Client: My target is a DUF2987 domain-containing protein from a Gammaproteobacteria bacterium: MLVIVAAQSTASEGREIEYEEINTVQSAVSQSKSPLIDGRFKLEILSKEISYDEIKIWIVEGDQILKEILIDTTNGRIKLPLFEEARAKQLALRLNQDKEALVLNFNAHIKSPSSTEMPYRDLFFLIEDINKVTKKLAGAMYLFAPKMRSLKFRFDQPATIEIPANKKKYLYETDTDLVIEVKSSSRLMKENPSVNFSVIPISIVAID

My starting binder is a nanobody: EVQLVESGGGLVQAGGSLRLSCVASGITRNLLFMAWYRQPPGNERDWVATILFDIINYADSVKGRFTVSRDNAKNTLYLQMNSLEPEDTATYYCWDGLRHIWGQGTLVTVSS

The two are predicted to dock like this:
């Protein structure tokens, strides 16, 4: 009895993602200057019926498997190679699971700071980084896209941000939603003063 | 073939709510870069909201009233529109920022 049919039935339940799209996003994110940007590809399991051990991912060219991508089974993260654009157009990422079972989430995650004190540039390069990614992806439509100008800091308790600049000490306090919004300053980017948090924020996002 | 199809538009009184949907067929990845635009009658297309990765931004005119969400398992982008005003009357379009494709639009009419 041959088991050739069983292998084909597994492939018919899967899906493919064009590698060009993965490659474009990865290339855009790789130019980031802020140390807080963590470009990541992560598997999000939606079905209670599967685990990371059952998931297989390959880089394919047509029907030919070129490479199997290993999964970090503790967190679902994967590492995907960057190709030249012309090569990436020929490739796909094949998964043995459909979209109802799991989602491949590729994201530019913004890490929380590891310290209550850090350089202004390390934080505020996030704004330039996101705007550059948006511009690379949007192309001509970037003229109509929002431009990020500020950072929004979320805390789990009342908190402050202090920026002791040369001419003025800036002090920001959380609002009733435990949020602080700080607009980027080109002067402060050049000066690069310290940014002092009373406690580490639980999230940071770029906003318009 | 990749297509975006908007739905959920209609006639609603001022102060009302609508939920728009944009279903992305032929896309087999998560919806990582998407936007809503609208074109008021006789006017140019205006930006409404963008989702890029986990970052969501809104035009000032809709902030606090409109909410974007997505369901990657269903390849669907949503726009929840609350406290609608006559100035929100427009054809609403979704846009995919990786493929640079538009849906055909769904008309929203807000009467006073």
């Amino acid at each position: 009895m041959l088991v050739i049919v069983a292998a084909q039935s597994t492939a018919s339940e899967g899906r493919e993602i064009e590698y060009e799209e993965i490659n474009t996003v990865q290339s855009a994110v790789s130019q980031s200057k802020s140390p807080l940007i963590d470009g990541r590809f992560k598997l999000e399991i939606l079905s209670k019926e599967i685990s990371y051990d059952e998931i297989k991912i390959w880089i394919v060219e047509g029907d030919q498997i070129l490479k199997e991508i290993l999964i970090d089974t503790t967190n679902g993260r994967i590492k995907l190679p960057l190709f030249e654009e012309a090569r990436a157009k020929q490739l796909a990422l094949r998964l043995n699971q459909d979209k109802e079972a799991l989602v491949l989430n590729f994201n530019a995650h913004i890490k929380s700071p590891s310290s209550t004190e850090m350089p202004y540039r390390d934080l505020f390069f996030l704004i330039e980084d996101i705007n550059k990614v948006t511009k690379k992806l949007a192309g001509a439509m970037y003229l109509f896209a929002p431009k990020m100008r500020s950072l929004k800091f979320r805390f789990d308790q009342p908190a402050t941000i202090e920026i002791p600049a040369n001419k003025k000490k800036y002090l920001y306090e959380t609002d009733t939603d435990l949020v602080i919004e700080v607009k980027s300053s080109s002067r402060l980017m050049k000066e690069n003063p310290s940014v002092n948090f009373s406690v580490i924020p639980i999230s940071i996002v770029a906003i318009d | 073939e990749v297509q975006l199809v908007e739905s959920g538009g209609g006639l609603v009184q001022a102060g009302g709510s609508l939920r728009l949907s944009c279903v992305a067929s032929g896309i087999t990845r998560n919806l990582l870069f998407m936007a809503w635009y609208r074109q008021p009658p006789g006017n140019e297309r205006d930006w409404v909201a963008t989702i890029l990765f986990d970052i969501i931004n809104y035009a000032d005119s809709v902030k606090g009233r409109f909410t974007v969400s997505r369901d990657n398992a269903k390849n669907t982008l949503y726009l929840q529109m609350n406290s609608l005003e006559p100035e929100d009357t427009a054809t609403y379009y979704c846009w995919d920022g990786l493929r640079h494709i538009w849906g055909q639009g769904t008309l929203v009419t807000v009467s006073s």

How does it sit?

Consultant: Every structure and outcome here is a computed prediction, with no measurement behind it. Numbering runs sequentially along each chain, without an antibody scheme.

In the binder's CDR1 loop, Arg29 forms a salt bridge with target Glu21. CDR2 sets Phe53 in a hydrophobic patch that includes target Val25, Val29, Phe106 and Val133. From CDR3, Trp95 lies against target Ala138 and Met141, Arg99 pairs with target Glu18 and Glu21, and His100 hydrogen-bonds to the backbone of target Leu137.

Client: Does Arg29Ser leave binding intact?

Consultant: No, it impairs predicted binding. Besides its salt bridge, arginine rests against target Ile17 and Phe106, whereas serine only grazes target Glu21. Losing either charge or bulk could be responsible. The starting design stays.

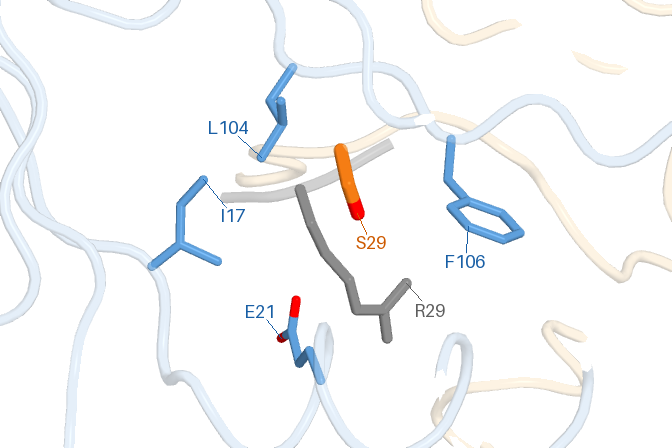
Arg29Ser, with the old side chain gray, the new one orange, and target Ile17, Glu21, Leu104 and Phe106 blue. Only one of the repeated predictions is pictured each time, with dashes for its possible hydrogen bonds; the discussion ignores those that don't recur across predictions.

Client: Would His100Leu make the nanobody bind any differently?

Consultant: Yes, it is predicted to bind far more weakly. Histidine touches target Ala138 and bonds to the backbone of target Leu137, which leucine's side chain cannot do. That may be the cause, but the variant has no reliable pose to inspect.

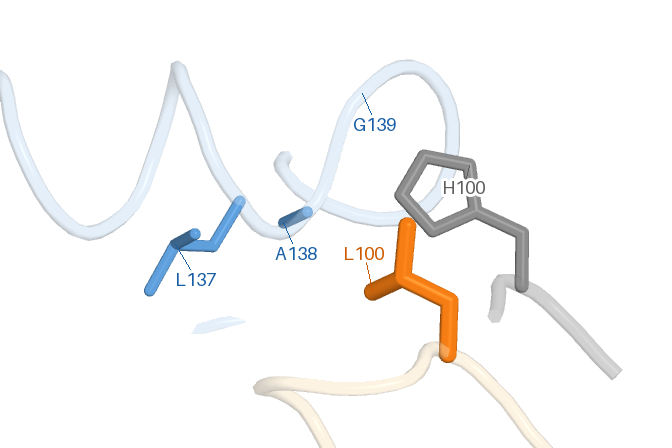
His100Leu beside target Leu137, Ala138 and Gly139.

Client: Before I order Arg29Phe, does it hurt binding?

Consultant: No, it is predicted to help, making this the best design so far. Phenylalanine gives up the salt bridge but still touches target Glu21, and it reaches target Ile22, Phe41 and Leu104. Taken with serine's result, this suggests that filling a largely hydrophobic site matters more here than charge.

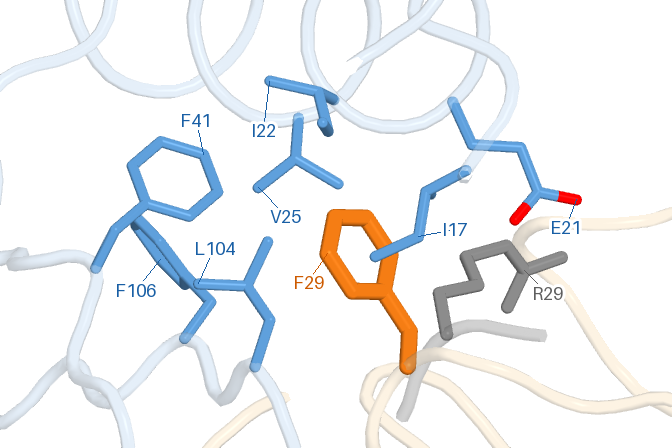
Arg29Phe among target Ile17, Glu21, Ile22, Phe41, Leu104 and Phe106.

Client: With Phe29 in place, does Thr28Leu preserve binding?

Consultant: No, modelled binding falls sharply. Threonine lies against target Ile17, while leucine loses that contact and only brushes target Leu104. The larger side chain seems a poor fit for threonine's place.

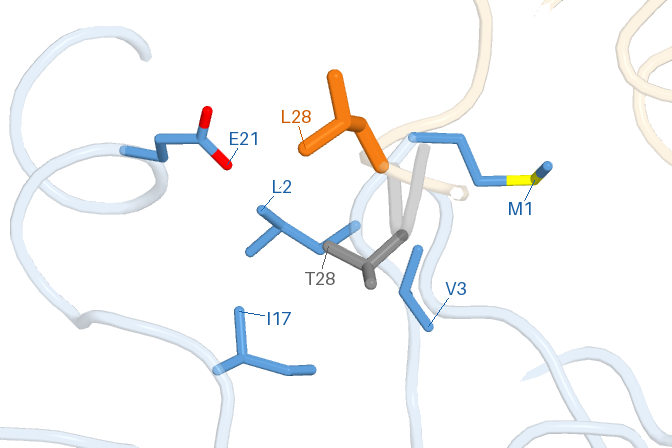
Thr28Leu with target Met1, Leu2, Val3, Ile17 and Glu21.

Client: Would Phe33Tyr change how well it binds?

Consultant: Yes, it is expected to bind more strongly, so Tyr33 is carried forward. Both rings rest on target Leu137 and Ala138. Tyrosine keeps the aromatic surface and adds a polar hydroxyl, but the contacts don't explain the gain.

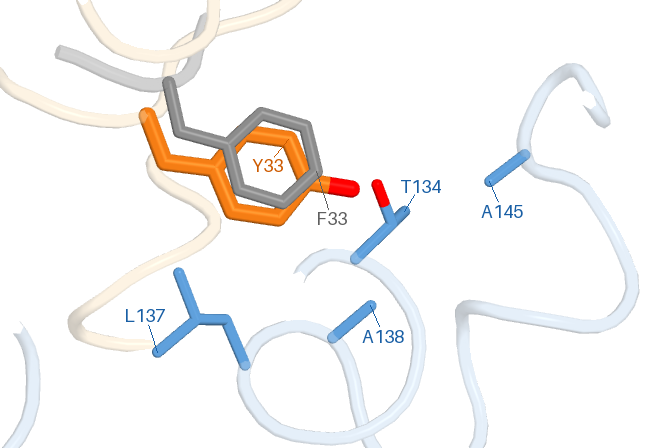
Phe33Tyr near target Thr134, Leu137, Ala138 and Ala145.

Client: If I put Leu98Ser on the order sheet, does binding suffer?

Consultant: Yes, badly, according to the prediction. Leucine contacts target Val25, while serine merely skims target Leu137. CDR1 gains contacts elsewhere, but binder Leu32 also loses target Val25, and binder Phe53 loses target Val29. A small polar residue probably leaves this hydrophobic surface poorly covered.

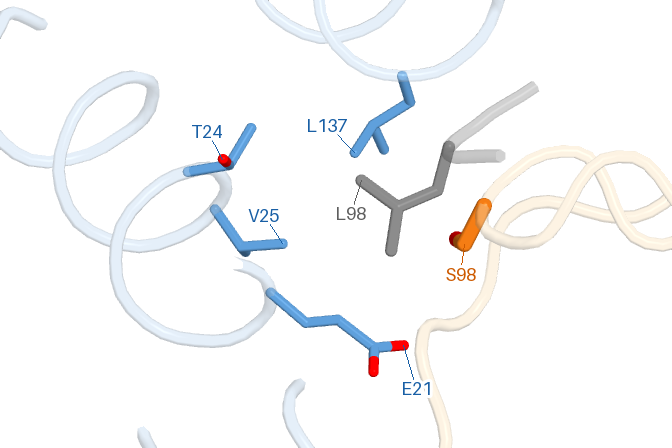
Leu98Ser with target Glu21, Thr24, Val25 and Leu137.

Client: Does binding hold up with Thr28Ile?

Consultant: No, computed binding weakens. In the best design so far, threonine hydrogen-bonds to the backbone of target Glu18. Isoleucine instead meets target Ile17, Lys99 and Leu102 and makes a backbone hydrogen bond with target Leu104, while binder Phe29 shifts off target Ile22. The new contacts apparently don't repay the lost hydroxyl and the rearrangement.

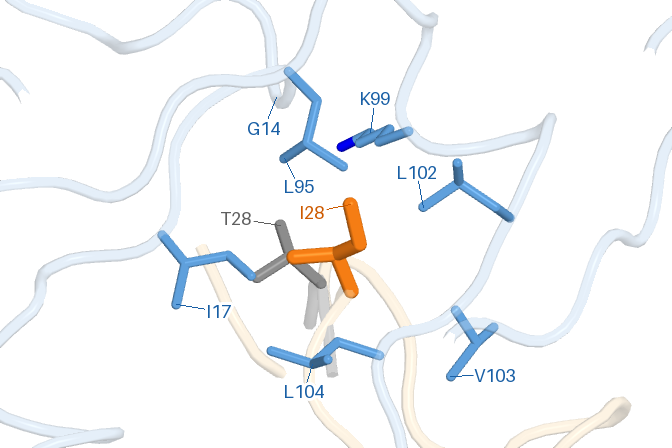
Thr28Ile, with the old binder laid onto the new pose, near target Ile17, Lys99, Leu102 and Leu104.

Client: Would Asn57Ile and Gly97Leu together make a difference?

Consultant: Yes, predicted binding is much weaker. Binder Asn57 normally touches target Met148, and binder Gly97 lies just within reach of target Leu137 and Ala138. Leucine might crowd that spot, but the variant cannot be placed reliably, and neither mutation can be blamed alone.

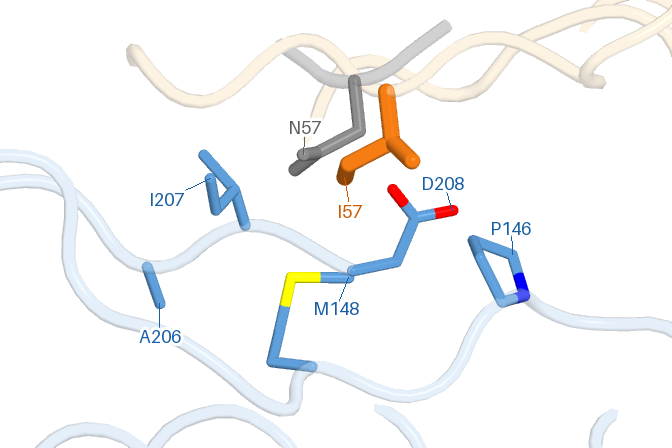
Asn57Ile with target Pro146, Met148 and Asp208.

Client: Before I order Phe29His with Trp95Ile, does the pair hurt binding?

Consultant: Yes, modelled binding suffers greatly. Binder Phe29 sits among target Ile17, Ile22, Phe41 and Leu104, and binder Trp95 covers target Ala138 and Met141. Making one more polar and the other smaller plausibly weakens both patches, though no dependable pose emerges and their effects can't be separated.

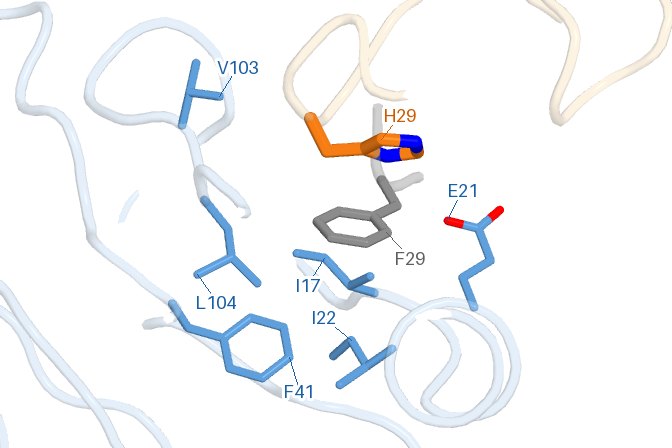
Phe29His among target Ile17, Ile22, Phe41 and Leu104.

Client: Do Asn30Gly and Leu32Pro together leave binding intact?

Consultant: Yes, and they improve it in the prediction, so both join the best design so far. Asparagine hydrogen-bonds to the backbone of target Leu104, and glycine keeps that link through its own backbone. Proline gives up most of leucine's contact with target Val25 and Phe106, but binder Phe29 gains target Val25, and binder Thr28 gains target Arg15 and Ile17. Flexible glycine and rigid proline may let the loop settle better, though neither earns the credit alone.

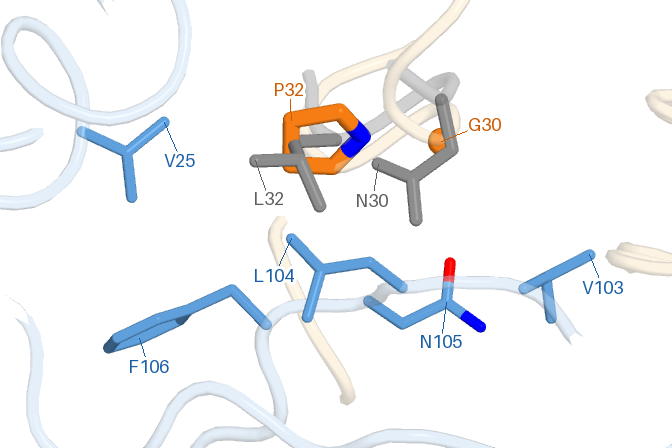
Asn30Gly and Leu32Pro near target Val25, Leu104, Asn105 and Phe106.

Client: Would His100Lys bind any differently from that design?

Consultant: Yes, far more weakly, as modelled. Lysine keeps the hydrogen bond to the backbone of target Leu137 and adds contact with target Ala138, yet binder Thr28 and Asp54 lose their hydrogen bonds to target Arg15 and Ala108. Since leucine also fares badly, histidine's shape may matter along with its hydrogen bond.

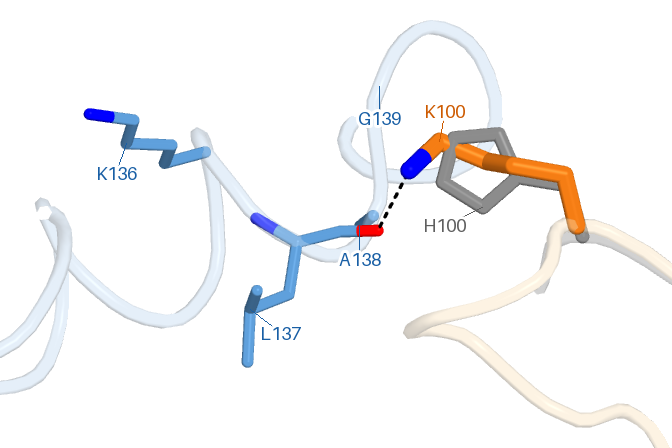
His100Lys beside target Lys136, Leu137, Ala138 and Gly139.

Client: Is there any harm in ordering Thr28Ser?

Consultant: No, it is predicted to be essentially neutral, and Thr28 stays. Serine still touches target Ile17, although the backbone's hydrogen bond to target Arg15 disappears. Set beside leucine and isoleucine, this suggests the position prefers a small hydroxyl-bearing residue.

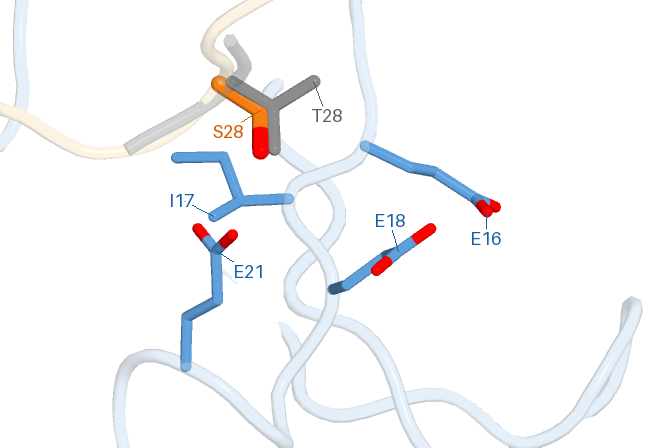
Thr28Ser with target Glu16, Ile17, Glu18 and Glu21.

Client: Does Phe53Tyr keep binding intact?

Consultant: No, it lowers predicted affinity. The ring retains target Val29, Phe106, Ala108 and Val133 but loses target Val25, and neighbouring binder Asp54 loses its bond to the target backbone. A hydroxyl is probably hard to accommodate in such nonpolar surroundings, even though the same substitution is favored at binder position 33.

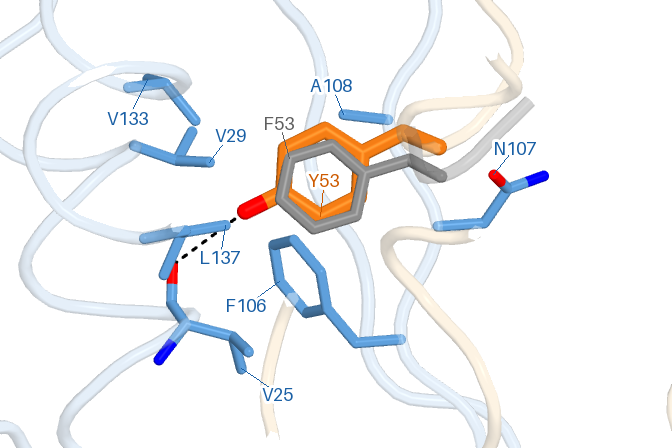
Phe53Tyr among target Val25, Val29, Phe106, Ala108 and Val133.

Client: Would Thr28Leu combined with Phe29Leu alter binding?

Consultant: Yes, it is expected to be weaker. Binder Leu29 keeps much of phenylalanine's site but misses target Val25 and Asn105. Binder Leu28 trades the backbone bond to target Arg15 for one to target Leu104. Thr28Leu is unfavorable alone in an earlier design, so the loss can't be pinned on Phe29Leu.

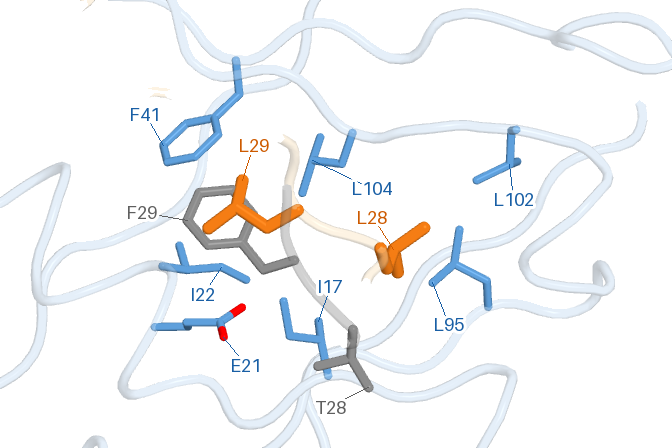
Thr28Leu and Phe29Leu near target Ile17, Ile22, Phe41, Leu102 and Leu104.

Client: Before Leu98Tyr goes on the order sheet, does it hurt binding?

Consultant: Yes, computed binding suffers severely. Tyrosine keeps leucine's contacts with target Glu21, Thr24 and Val25, reaches target Leu137 and hydrogen-bonds to the backbone of target Glu21. However, binder Arg99 no longer lies snugly against that glutamate, and binder Thr28 and Asp54 lose hydrogen bonds. With serine also poor, the site seems to suit a medium-sized hydrophobic residue.

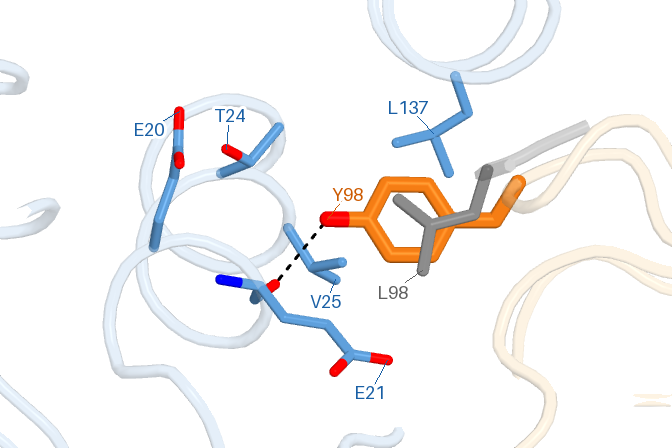
Leu98Tyr with target Glu21, Thr24, Val25 and Leu137.

Client: Does Tyr58Thr leave binding intact?

Consultant: Yes, predicted binding is essentially untouched. Either residue makes only glancing contact with target Asp208, so the ring probably contributes little to the interface. The best design so far keeps Tyr58.

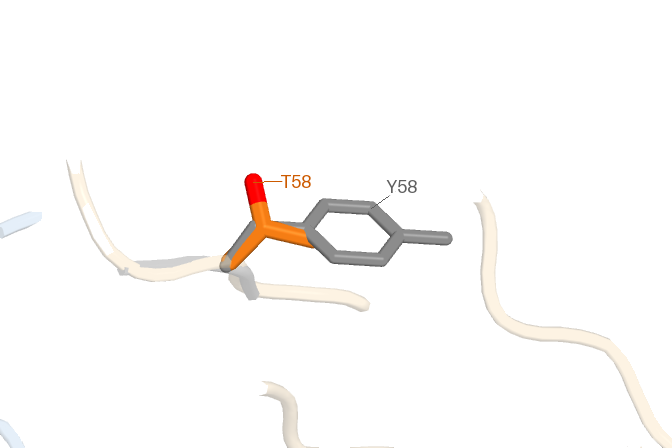
Tyr58Thr, with no target residue close enough to be drawn.

Client: Would Arg99Lys make any difference?

Consultant: Yes, the variant is modelled to bind more weakly. Both side chains lie against target Glu21 and form a salt bridge with it, so the local contacts don't explain the drop. Elsewhere, binder Thr28 and Asp54 lose hydrogen bonds, hinting that arginine's broader charged group supports a slightly different pose.

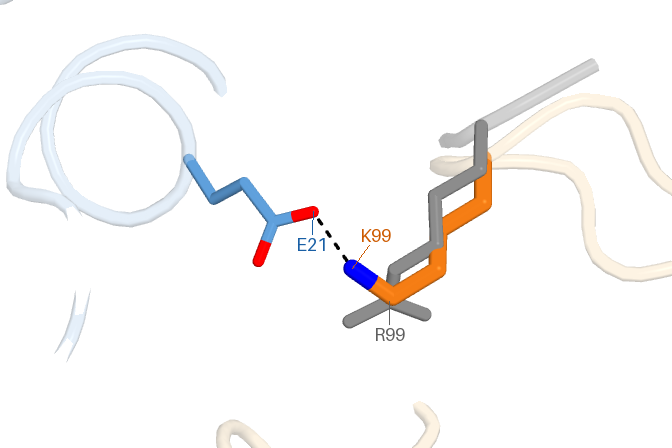
Arg99Lys beside target Glu21.

Client: If I order Asn57Asp, does binding suffer?

Consultant: Yes, it is predicted to suffer. Aspartate keeps the contact with target Met148 and adds target Pro146, but it brings a negative charge close to target Asp208. Repulsion is a likely cause, and binder Leu98 also loses its hold on target Glu21 and Val25.

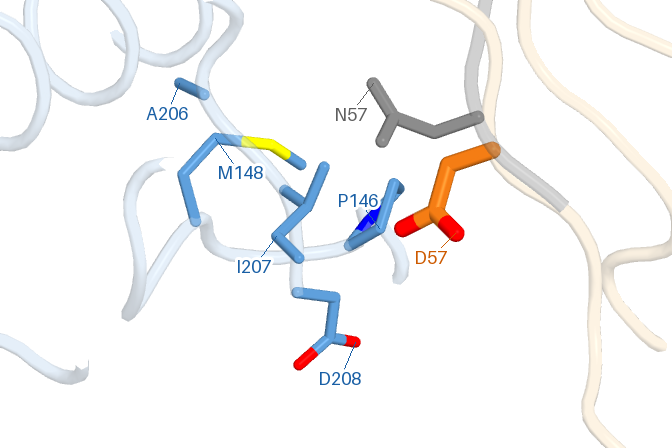
Asn57Asp near target Pro146, Met148 and Asp208.

Client: Which design comes out best overall?

Consultant: The one carrying Arg29Phe, Asn30Gly, Leu32Pro and Phe33Tyr: EVQLVESGGGLVQAGGSLRLSCVASGITFGLPYMAWYRQPPGNERDWVATILFDIINYADSVKGRFTVSRDNAKNTLYLQMNSLEPEDTATYYCWDGLRHIWGQGTLVTVSS

It is predicted to bind far better than the starting design, and its interface is modelled with confidence.

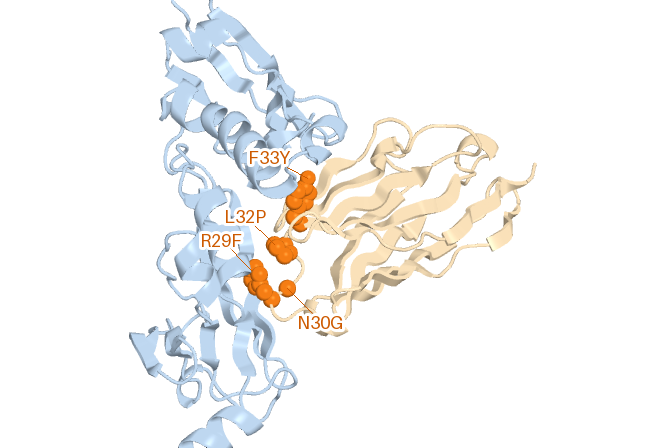
The whole final complex, with the target pale blue, the binder pale orange and the side chains that differ from the start as orange spheres.

Client: So what does this target want from a binder?

Consultant: The predictions favor well-fitted hydrophobic side chains around target Val25. On the binder, that means phenylalanine at 29, reaching target Ile22, Phe41 and Leu104, another phenylalanine at 53, and leucine at 98. Along the target helix bearing Leu137, Ala138 and Met141, they favor tyrosine at binder position 33 and histidine at 100, with binder Trp95 covering more of the surface.

They also favor binder Arg99 opposite target Glu21, threonine or serine at binder position 28, and the binder's Gly30 and Pro32 as a pair. Binder position 58 looks tolerant.

In the binder, they argue against larger hydrophobic residues at 28, serine at 29 or 98, tyrosine at 53 or 98, a negative charge at 57, lysine at 99, and leucine or lysine at 100. An extra contact at the mutated position is no guarantee of better predicted binding, particularly when contacts elsewhere slip.